Q: What is the target, and where is the site?

A: It is tRNA (guanine-N(7)-)-methyltransferase, which methylates a guanine in tRNA. The site spans loops and helices, mixing hydrophobic patches with basic side chains.

Q: The target sequence is MSEFDPNPPRRNFYGRRHGKTLRQSQKGYLSEDLGSLRPRGITVQENPERKPVAPSTIFGDDRPVWLEVGFGGGEHMVHMAARYPEIGIIGCEPFINGVAMLLGKIRAAGVENVSVHPGDARDLMDVLPDASIDKAFLNYPDPWPKARHHRRRFVTPEHLIPLARVMKPGAEFRVATDIPDYVRQTLEEVPQAGFDLVAEGPQAWEDWPSTRYEQKALREGRVPHYVTFRRRS

The starting 80-residue minibinder is QRDMSEAEILRIMIELLMAMLYELIEMYAIIMDKIEEAEDDDDDDDDDDELYDELEELNEISQEVMGIYFVFQMELEERQ

A model of the two together, with the target as the first chain:
């Protein structure tokens, strides 16, 4: 039986949101809005001793806090922030194009319960206290399709062990991807890092926003897969 | 004979750093297009290793530029 194709045809590596020209207004948001929306003390430049940065210092109270790893252009992050105004959402995105796009969406939606880290998630996870995150999302992560590059994927011990540390016992970790081999690695690696598989399949979560990326994936014959994990007690 | 103030120097540096960030965005898009083309070519897997290394280096440079931009922006705010 060999009907599984681990490397199905794709339009491009980051076909979703990467590489698009920013509007002039989006470029302006980087200089005007990001400074007040970013968490302080996250990078080694700002915090060389890596002192803890509690989410309560970011949002000013003890509200539940969610982490979105690799928010891309921010469509999911803004949707969740608007849907759950009582939740604080911290997003990480190393690529400045995505950050600028999210800032525009934040302004348009008027959401205030967000914090935007323009960098690698590990910067943030290094300084977050143990068991400080109530939910995490990994949506359409970089696929790294060739086997020699799978070590670069987020679903590896280098990223998953710190993620498990910062997440509360019982907290939910959601993974969405349209890359079959990424699904395989997710199901293999995440449980080994301190998570229990709760559910997986083609059915999205009730509060999942329909996105342009997802619609494009479906038109191109790729099938989204949605996986729910729970941080093991 | 006019000497530039520290605030005027900071504003120029901030503008240059933002312009650098915009160029890094364009370079990133170019590298990603090359990676996509290399991934479509089944008979040369080694060529994209250099492209991924360039992408990592570009990301590191972008993070450094962003960090310096924030430091200068905060210094400018303190002088106002």
């Amino acid at each position: 039986m060999s009907e599984f194709d681990p490397n199905p045809p794709r339009r491009n590596f980051y076909g979703r949101r990467h590489g698009k020209t920013l509007r002039q207004s989006q470029k302006g948001y980087l200089s005007e809005d990001l400074g007040s929306l970013r968490p302080r003390g996250i990078t080694v430049q700002e915090n060389p001793e890596r002192k803890p940065v509690a989410p309560s210092t970011i949002f000013g109270d003890d509200r539940p806090v969610w982490l979105e790893v690799g928010f891309g252009g921010g469509e999911h992050m803004v949707h969740m922030a608007a849907r759950y105004p009582e939740i604080g959402i911290i997003g990480c995105e190393p690529f400045i194009n995505g950050v600028a796009m999210l800032l525009g969406k934040i302004r348009a939606a008027g959401v205030e319960n967000v914090s935007v880290h323009p960098g690698d998630a590990r910067d943030l996870m290094d300084v977050l206290p143990d068991a400080s995150i109530d939910k995490a999302f990994l949506n359409y992560p970089d696929p790294w399709p060739k086997a020699r590059h799978h070590r670069r994927r987020f679903v590896t011990p280098e990223h998953l062990i710190p993620l498990a540390r910062v997440m509360k016992p019982g907290a939910e970790f959601r993974v969405a991807t349209d890359i079959p081999d990424y699904v395989r690695q997710t199901l293999e690696e995440v449980p080994q890092a301190g998570f229990d598989l709760v559910a997986e399949g083609p059915q999205a979560w009730e509060d999942w926003p329909s996105t342009r990326y997802e619609q494009k994936a479906l038109r191109e014959g790729r099938v989204p897969h949605y996986v729910t994990f729970r941080r093991r007690s | 004979q006019r000497d530039m103030s520290e605030a005027e120097i900071l504003r120029i540096m901030i503008e240059l750093l933002m312009a650098m960030l915009y160029e890094l965005i364009e370079m990133y898009a170019i590298i990603m297009d090359k990676i996509e083309e290399a991934e479509d070519d089944d008979d040369d897997d080694d060529d994209d290793d250099e492209l991924y290394d360039e992408l990592e280096e570009l990301n590191e440079i972008s993070q450094e530029v962003m960090g310096i931009y924030f430091v200068f922006q905060m210094e400018l705010e303190e002088r106002q």

How are its edits judged?

A: Each candidate is compared with the baseline, the best design so far. All structures and binding outcomes here are computed, not measured.

Q: What do E36Q and E39D do in the binder's first helix?

A: Glu36 grazes the target's Arg11 to Phe13, and Glu39 rests against its Lys146. Predicted binding is about unchanged, so the baseline stays. The shorter Asp39 loses Lys146, suggesting that contact matters little.

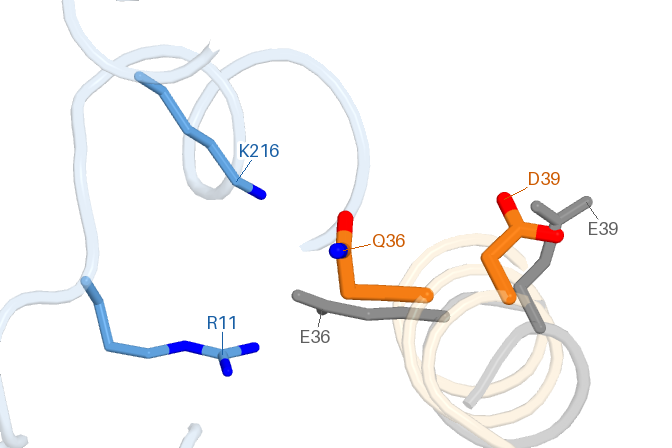
E39D and E36Q near target Arg11 and Lys216, with old side chains gray, new ones orange and target residues blue. The close-ups each come from a single predicted structure, whose polar contacts are dashed; the discussion ignores those that don't recur across predictions.

Q: And I30V with E56L?

A: Ile30 makes no contact, while Glu56, in the second helix, forms a salt bridge with target Arg152. This candidate comes out ahead in the prediction and becomes the baseline. Leu56 lies against target Trp144 and Arg152; covering that ring may be worth more than the charge pair, though neither edit is isolated.

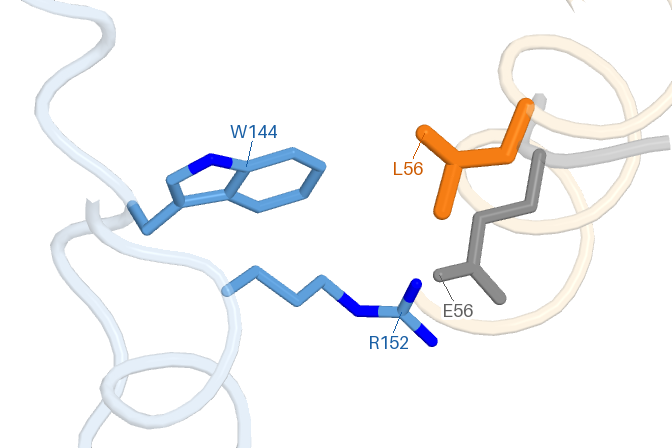
E56L beside target Trp144 and Arg152.

Q: What about Q63R and G67P?

A: Gln63 hydrogen-bonds to the target's backbone at Pro94 and Pro118, and Gly67 skims its Gln45. Predicted binding is weaker. Arg63 pairs with target Asp120 but sits near the like-charged Arg122, and Pro67, despite meeting target Thr43 and Gln45, may strain the helix.

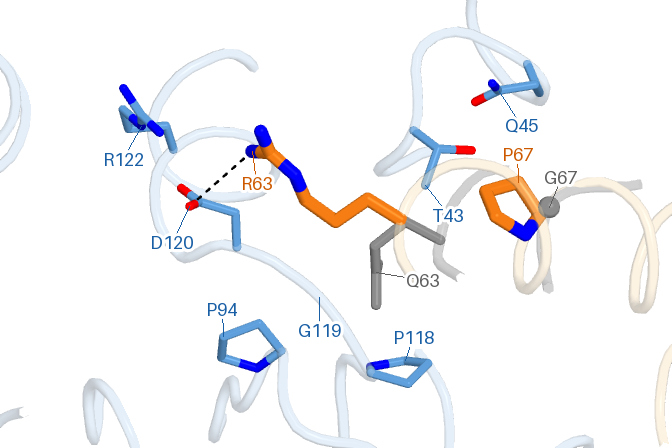
Q63R and G67P with target Gln45, Asp120 and Arg122.

Q: How do D33Q, E36P and F70I fare?

A: Asp33 and Glu36 both pair with target Lys20, and Phe70 covers target Leu34, Gly35 and Arg38. The set is predicted to be harmful. The binder repositions, both salt bridges go, and Ile70 reaches target Arg38 and Glu46 but not Leu34. Lost packing or a helical proline could be responsible.

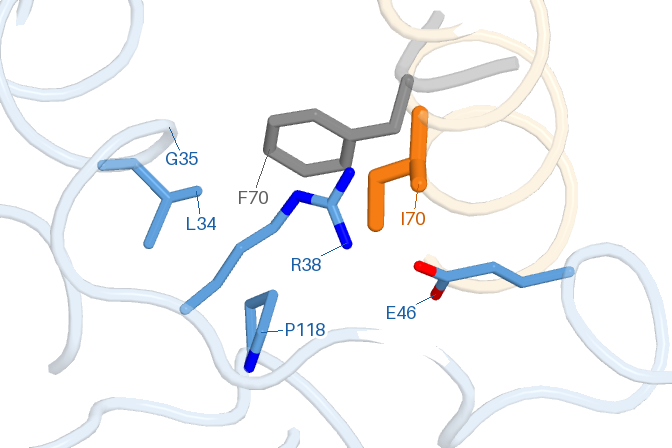
F70I near target Leu34, Arg38 and Glu46.

Q: What happens with L21M and E36L?

A: Leu21 is clear of the target, and Glu36 pairs with its Lys20. The candidate falls behind in the prediction. Met21 finds target Ile96 and Leu36 finds target Arg17, but the binder moves and its Met66 leaves target Leu34, which may outweigh those gains.

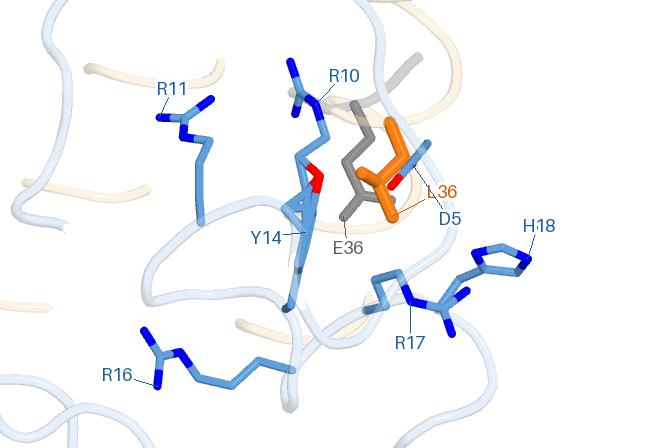
E36L near target Arg17 and His18.

Q: And I25T, M27E, I31V and E57R together?

A: Only Ile25 touches the target, at Leu22, Ile96 and Asn97. Predicted binding is stronger, and all four edits enter the baseline. Thr25 settles against target Phe95 and Ile96, while binder Asp48 gains a salt bridge with target Arg148. The smaller threonine may permit this new seating, but the credit cannot be divided.

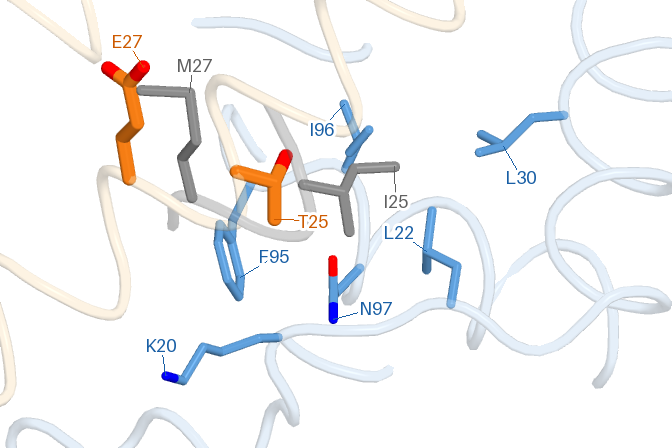
I25T and M27E with target Leu22, Phe95 and Ile96.

Q: What comes of E26Q, E36Y, D40H and G67Y?

A: Glu26 brushes target Thr21, Glu36 target Asn12 and Phe13, and Gly67 target Thr43 and Gln45; Asp40 touches nothing. Predicted binding is much weaker. Tyr36 meets target Arg10, and Tyr67 takes over target Gln45 and Glu46 from binder Val71. Crowding there, or removing acids near a basic surface, may explain it.

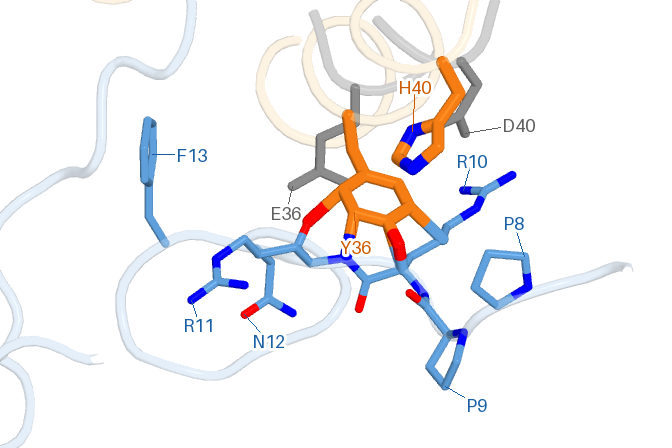
E36Y and D40H near target Arg10 to Phe13.

Q: What about M18L and D49Y?

A: Met18 leans on target Leu30; Asp49 pairs with target Arg148 and hydrogen-bonds to its His149. The prediction puts this candidate behind. Leu18 turns to target Ser31. Tyr49 keeps both neighbours without the polar bonds, and binder Asp48 also loses Arg148, suggesting this patch prefers acids.

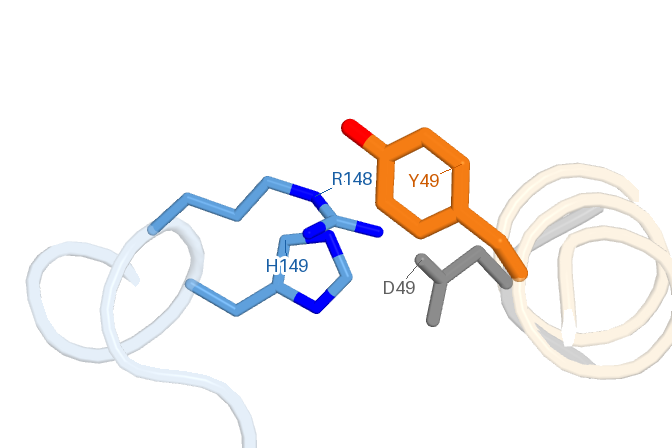
D49Y beside target Arg148 and His149.

Q: And M18I, D48E and L56D?

A: Met18 touches target Leu30, Asp48 pairs with target Lys146 and Arg148, and Leu56 covers target Trp144 and Arg152. These come out far behind in the prediction. Ile18 and Glu48 keep the old partners, whereas Asp56 pairs with Arg152 and abandons Trp144. The lost hydrophobic contact is the likeliest cause.

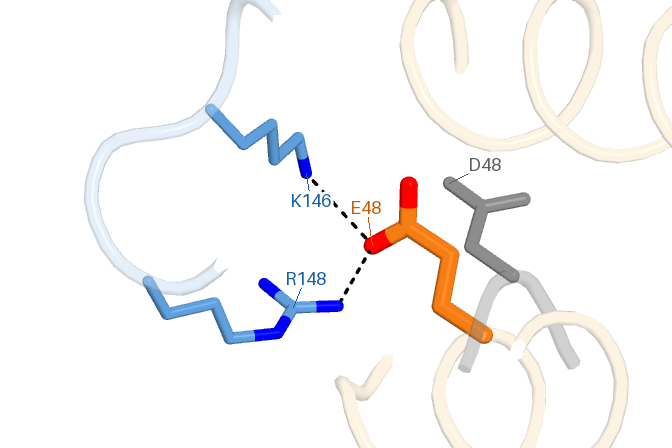
D48E with target Lys146 and Arg148.

Q: How about I35E, E39A, G67V and E77S?

A: Ile35 and Glu39 lightly touch target Phe13, Gly67 lies near target Gln45, and Glu77 pairs with target Arg40. Together they are predicted to be harmful. Glu35, Ala39 and Val67 meet target Phe13, Arg11 and Gln45 respectively, but the binder slides. Losing salt bridges from binder Glu77 and Asp48 may be the cost.

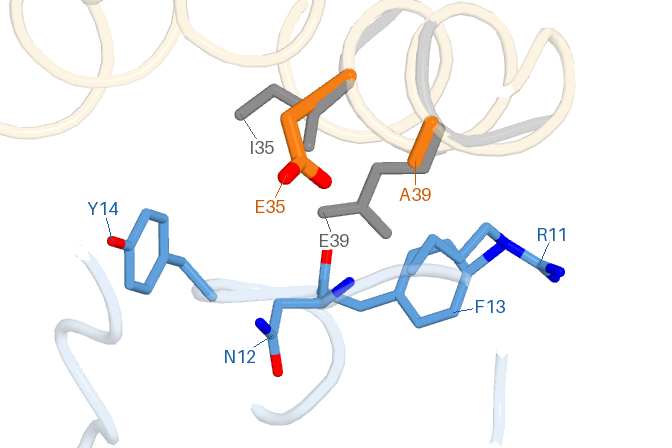
E39A and I35E near target Arg11 and Phe13.

Q: What do Y28H and E39V do?

A: Tyr28 sits against target Phe95, and Glu39 grazes target Phe13, Pro145 and Lys146. The pair is predicted to be harmless, leaving the baseline in place. Val39 meets Pro145 and His28 keeps Phe95, so a smaller ring apparently suffices.

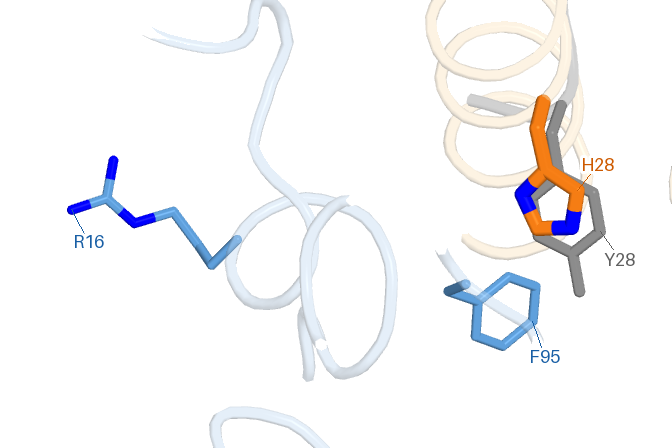
Y28H beside target Phe95.

Q: And Y22W, Y69N, F70T and E77F?

A: On the target, Tyr22 contacts Leu22, Lys27 and Ile96; Tyr69 skims Leu30 and Ser31; Phe70 spans Leu34, Arg38, Glu46 and Pro118; and Glu77 pairs with Arg40. Predicted binding weakens. Trp22 keeps its partners, Asn69 loses contact and Phe77 cannot form the salt bridge. Thr70 hydrogen-bonds to target Arg38 and Thr43, probably poor compensation for uncovering Leu34 and Pro118.

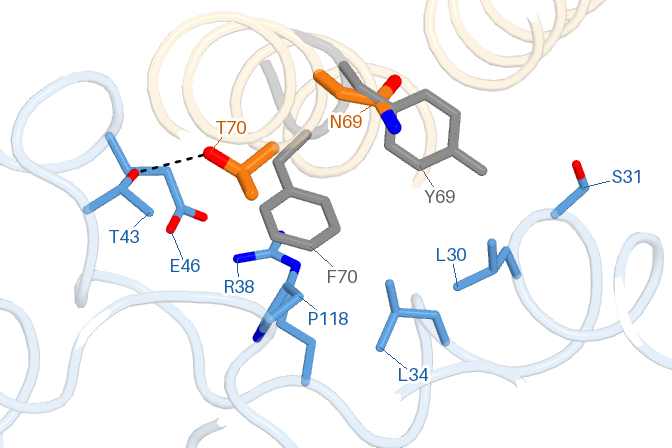
F70T and Y69N with target Leu34, Arg38 and Thr43.

Q: What about L16E, Y22L, T25I and L56M?

A: Leu16 makes no contact. On the target, Tyr22 touches Leu22, Lys27 and Ile96, Thr25 touches Phe95 and Ile96, and Leu56 touches Trp144 and Arg152. This candidate trails in the prediction. The binder's Leu22 keeps only Lys27, Ile25 gives up Phe95, and Met56 keeps only Trp144. Reversing the earlier edit at position 25 may contribute.

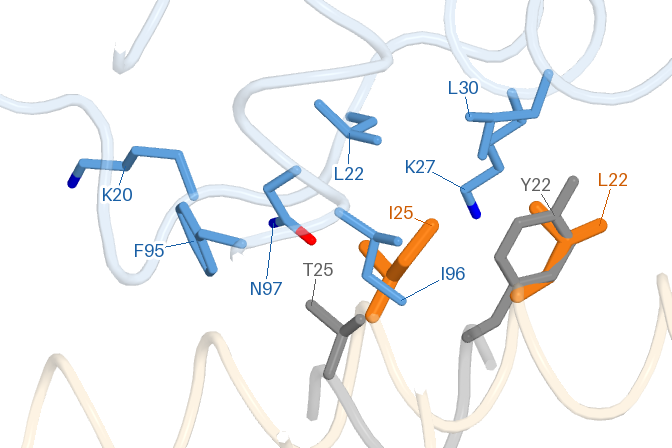
T25I and Y22L near target Lys27, Phe95 and Ile96.

Q: How do A29M, I61E and E64R fare?

A: Ala29 touches target Lys20, Ile61 touches nothing, and Glu64 brushes target Gln45. The edits are predicted to be helpful and join the baseline. Met29 extends to target Phe95, and binder Glu26 and Asp33 gain hydrogen bonds to target Thr21 and His18. Methionine plausibly fills a gap, since the other two edits add no contacts.

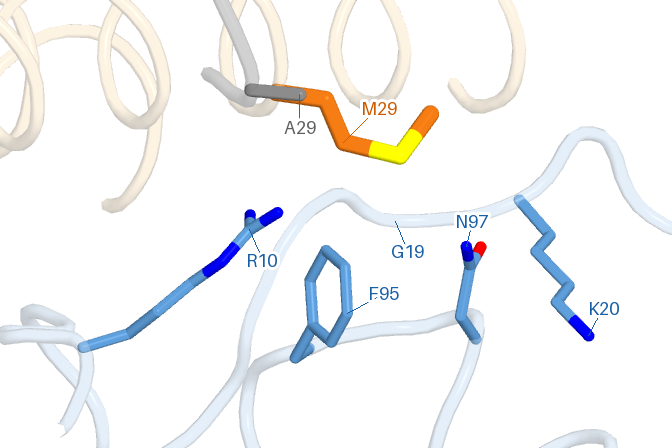
A29M with target Lys20 and Phe95.

Q: And Y22I with M66V?

A: Tyr22 rests on target Leu22 and Lys27, and Met66 on target Leu34 and Pro118. Predicted binding holds roughly level, so neither edit is kept. Ile22 retains both partners, while Val66 only grazes target Ile96 and Pro118. The contacts do not clearly explain this tolerance.

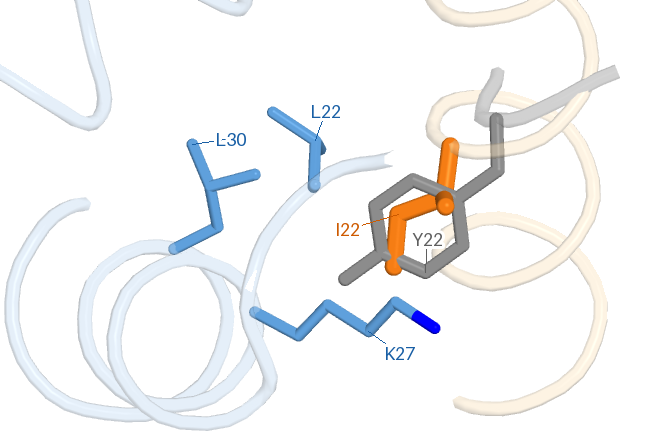
Y22I beside target Leu22 and Lys27.

Q: Which design is best overall?

A: The one carrying I25T, M27E, A29M, I30V, I31V, E56L, E57R, I61E and E64R. Its predicted binding is much stronger than the start's, with a confidently modelled interface.

Its sequence is QRDMSEAEILRIMIELLMAMLYELTEEYMVVMDKIEEAEDDDDDDDDDDELYDELLRLNEESQRVMGIYFVFQMELEERQ

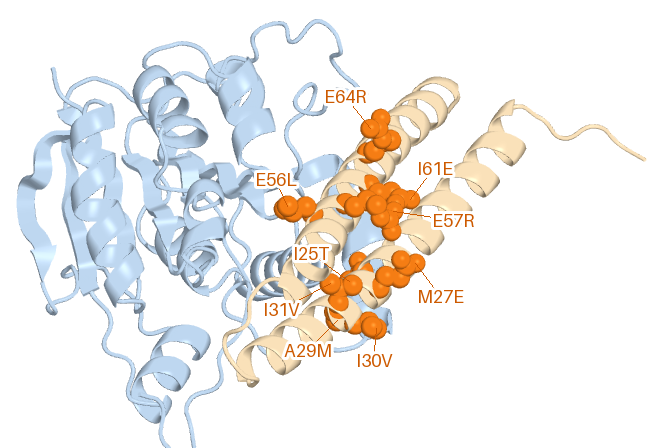
The final complex, target pale blue and binder pale orange, with changed side chains as orange spheres.

Q: What does this target want from a binder?

A: The predictions favor hydrophobic cover bordered by acids, though grouped edits make each preference an inference. Binder Thr25, a ring at 28 and Met29 surround target Phe95. Binder Tyr52 and Leu56 cover target Trp144, and Phe70 spans target Leu34 and Pro118. Binder Asp48 and Asp49 suit target Arg148, Glu77 suits target Arg40, and neutral Gln63 bonds to the target's backbone.

They disfavor an acid at binder position 56, smaller residues at 70, replacing Gly67, prolines within helices, and giving up the acids at 49 and 77.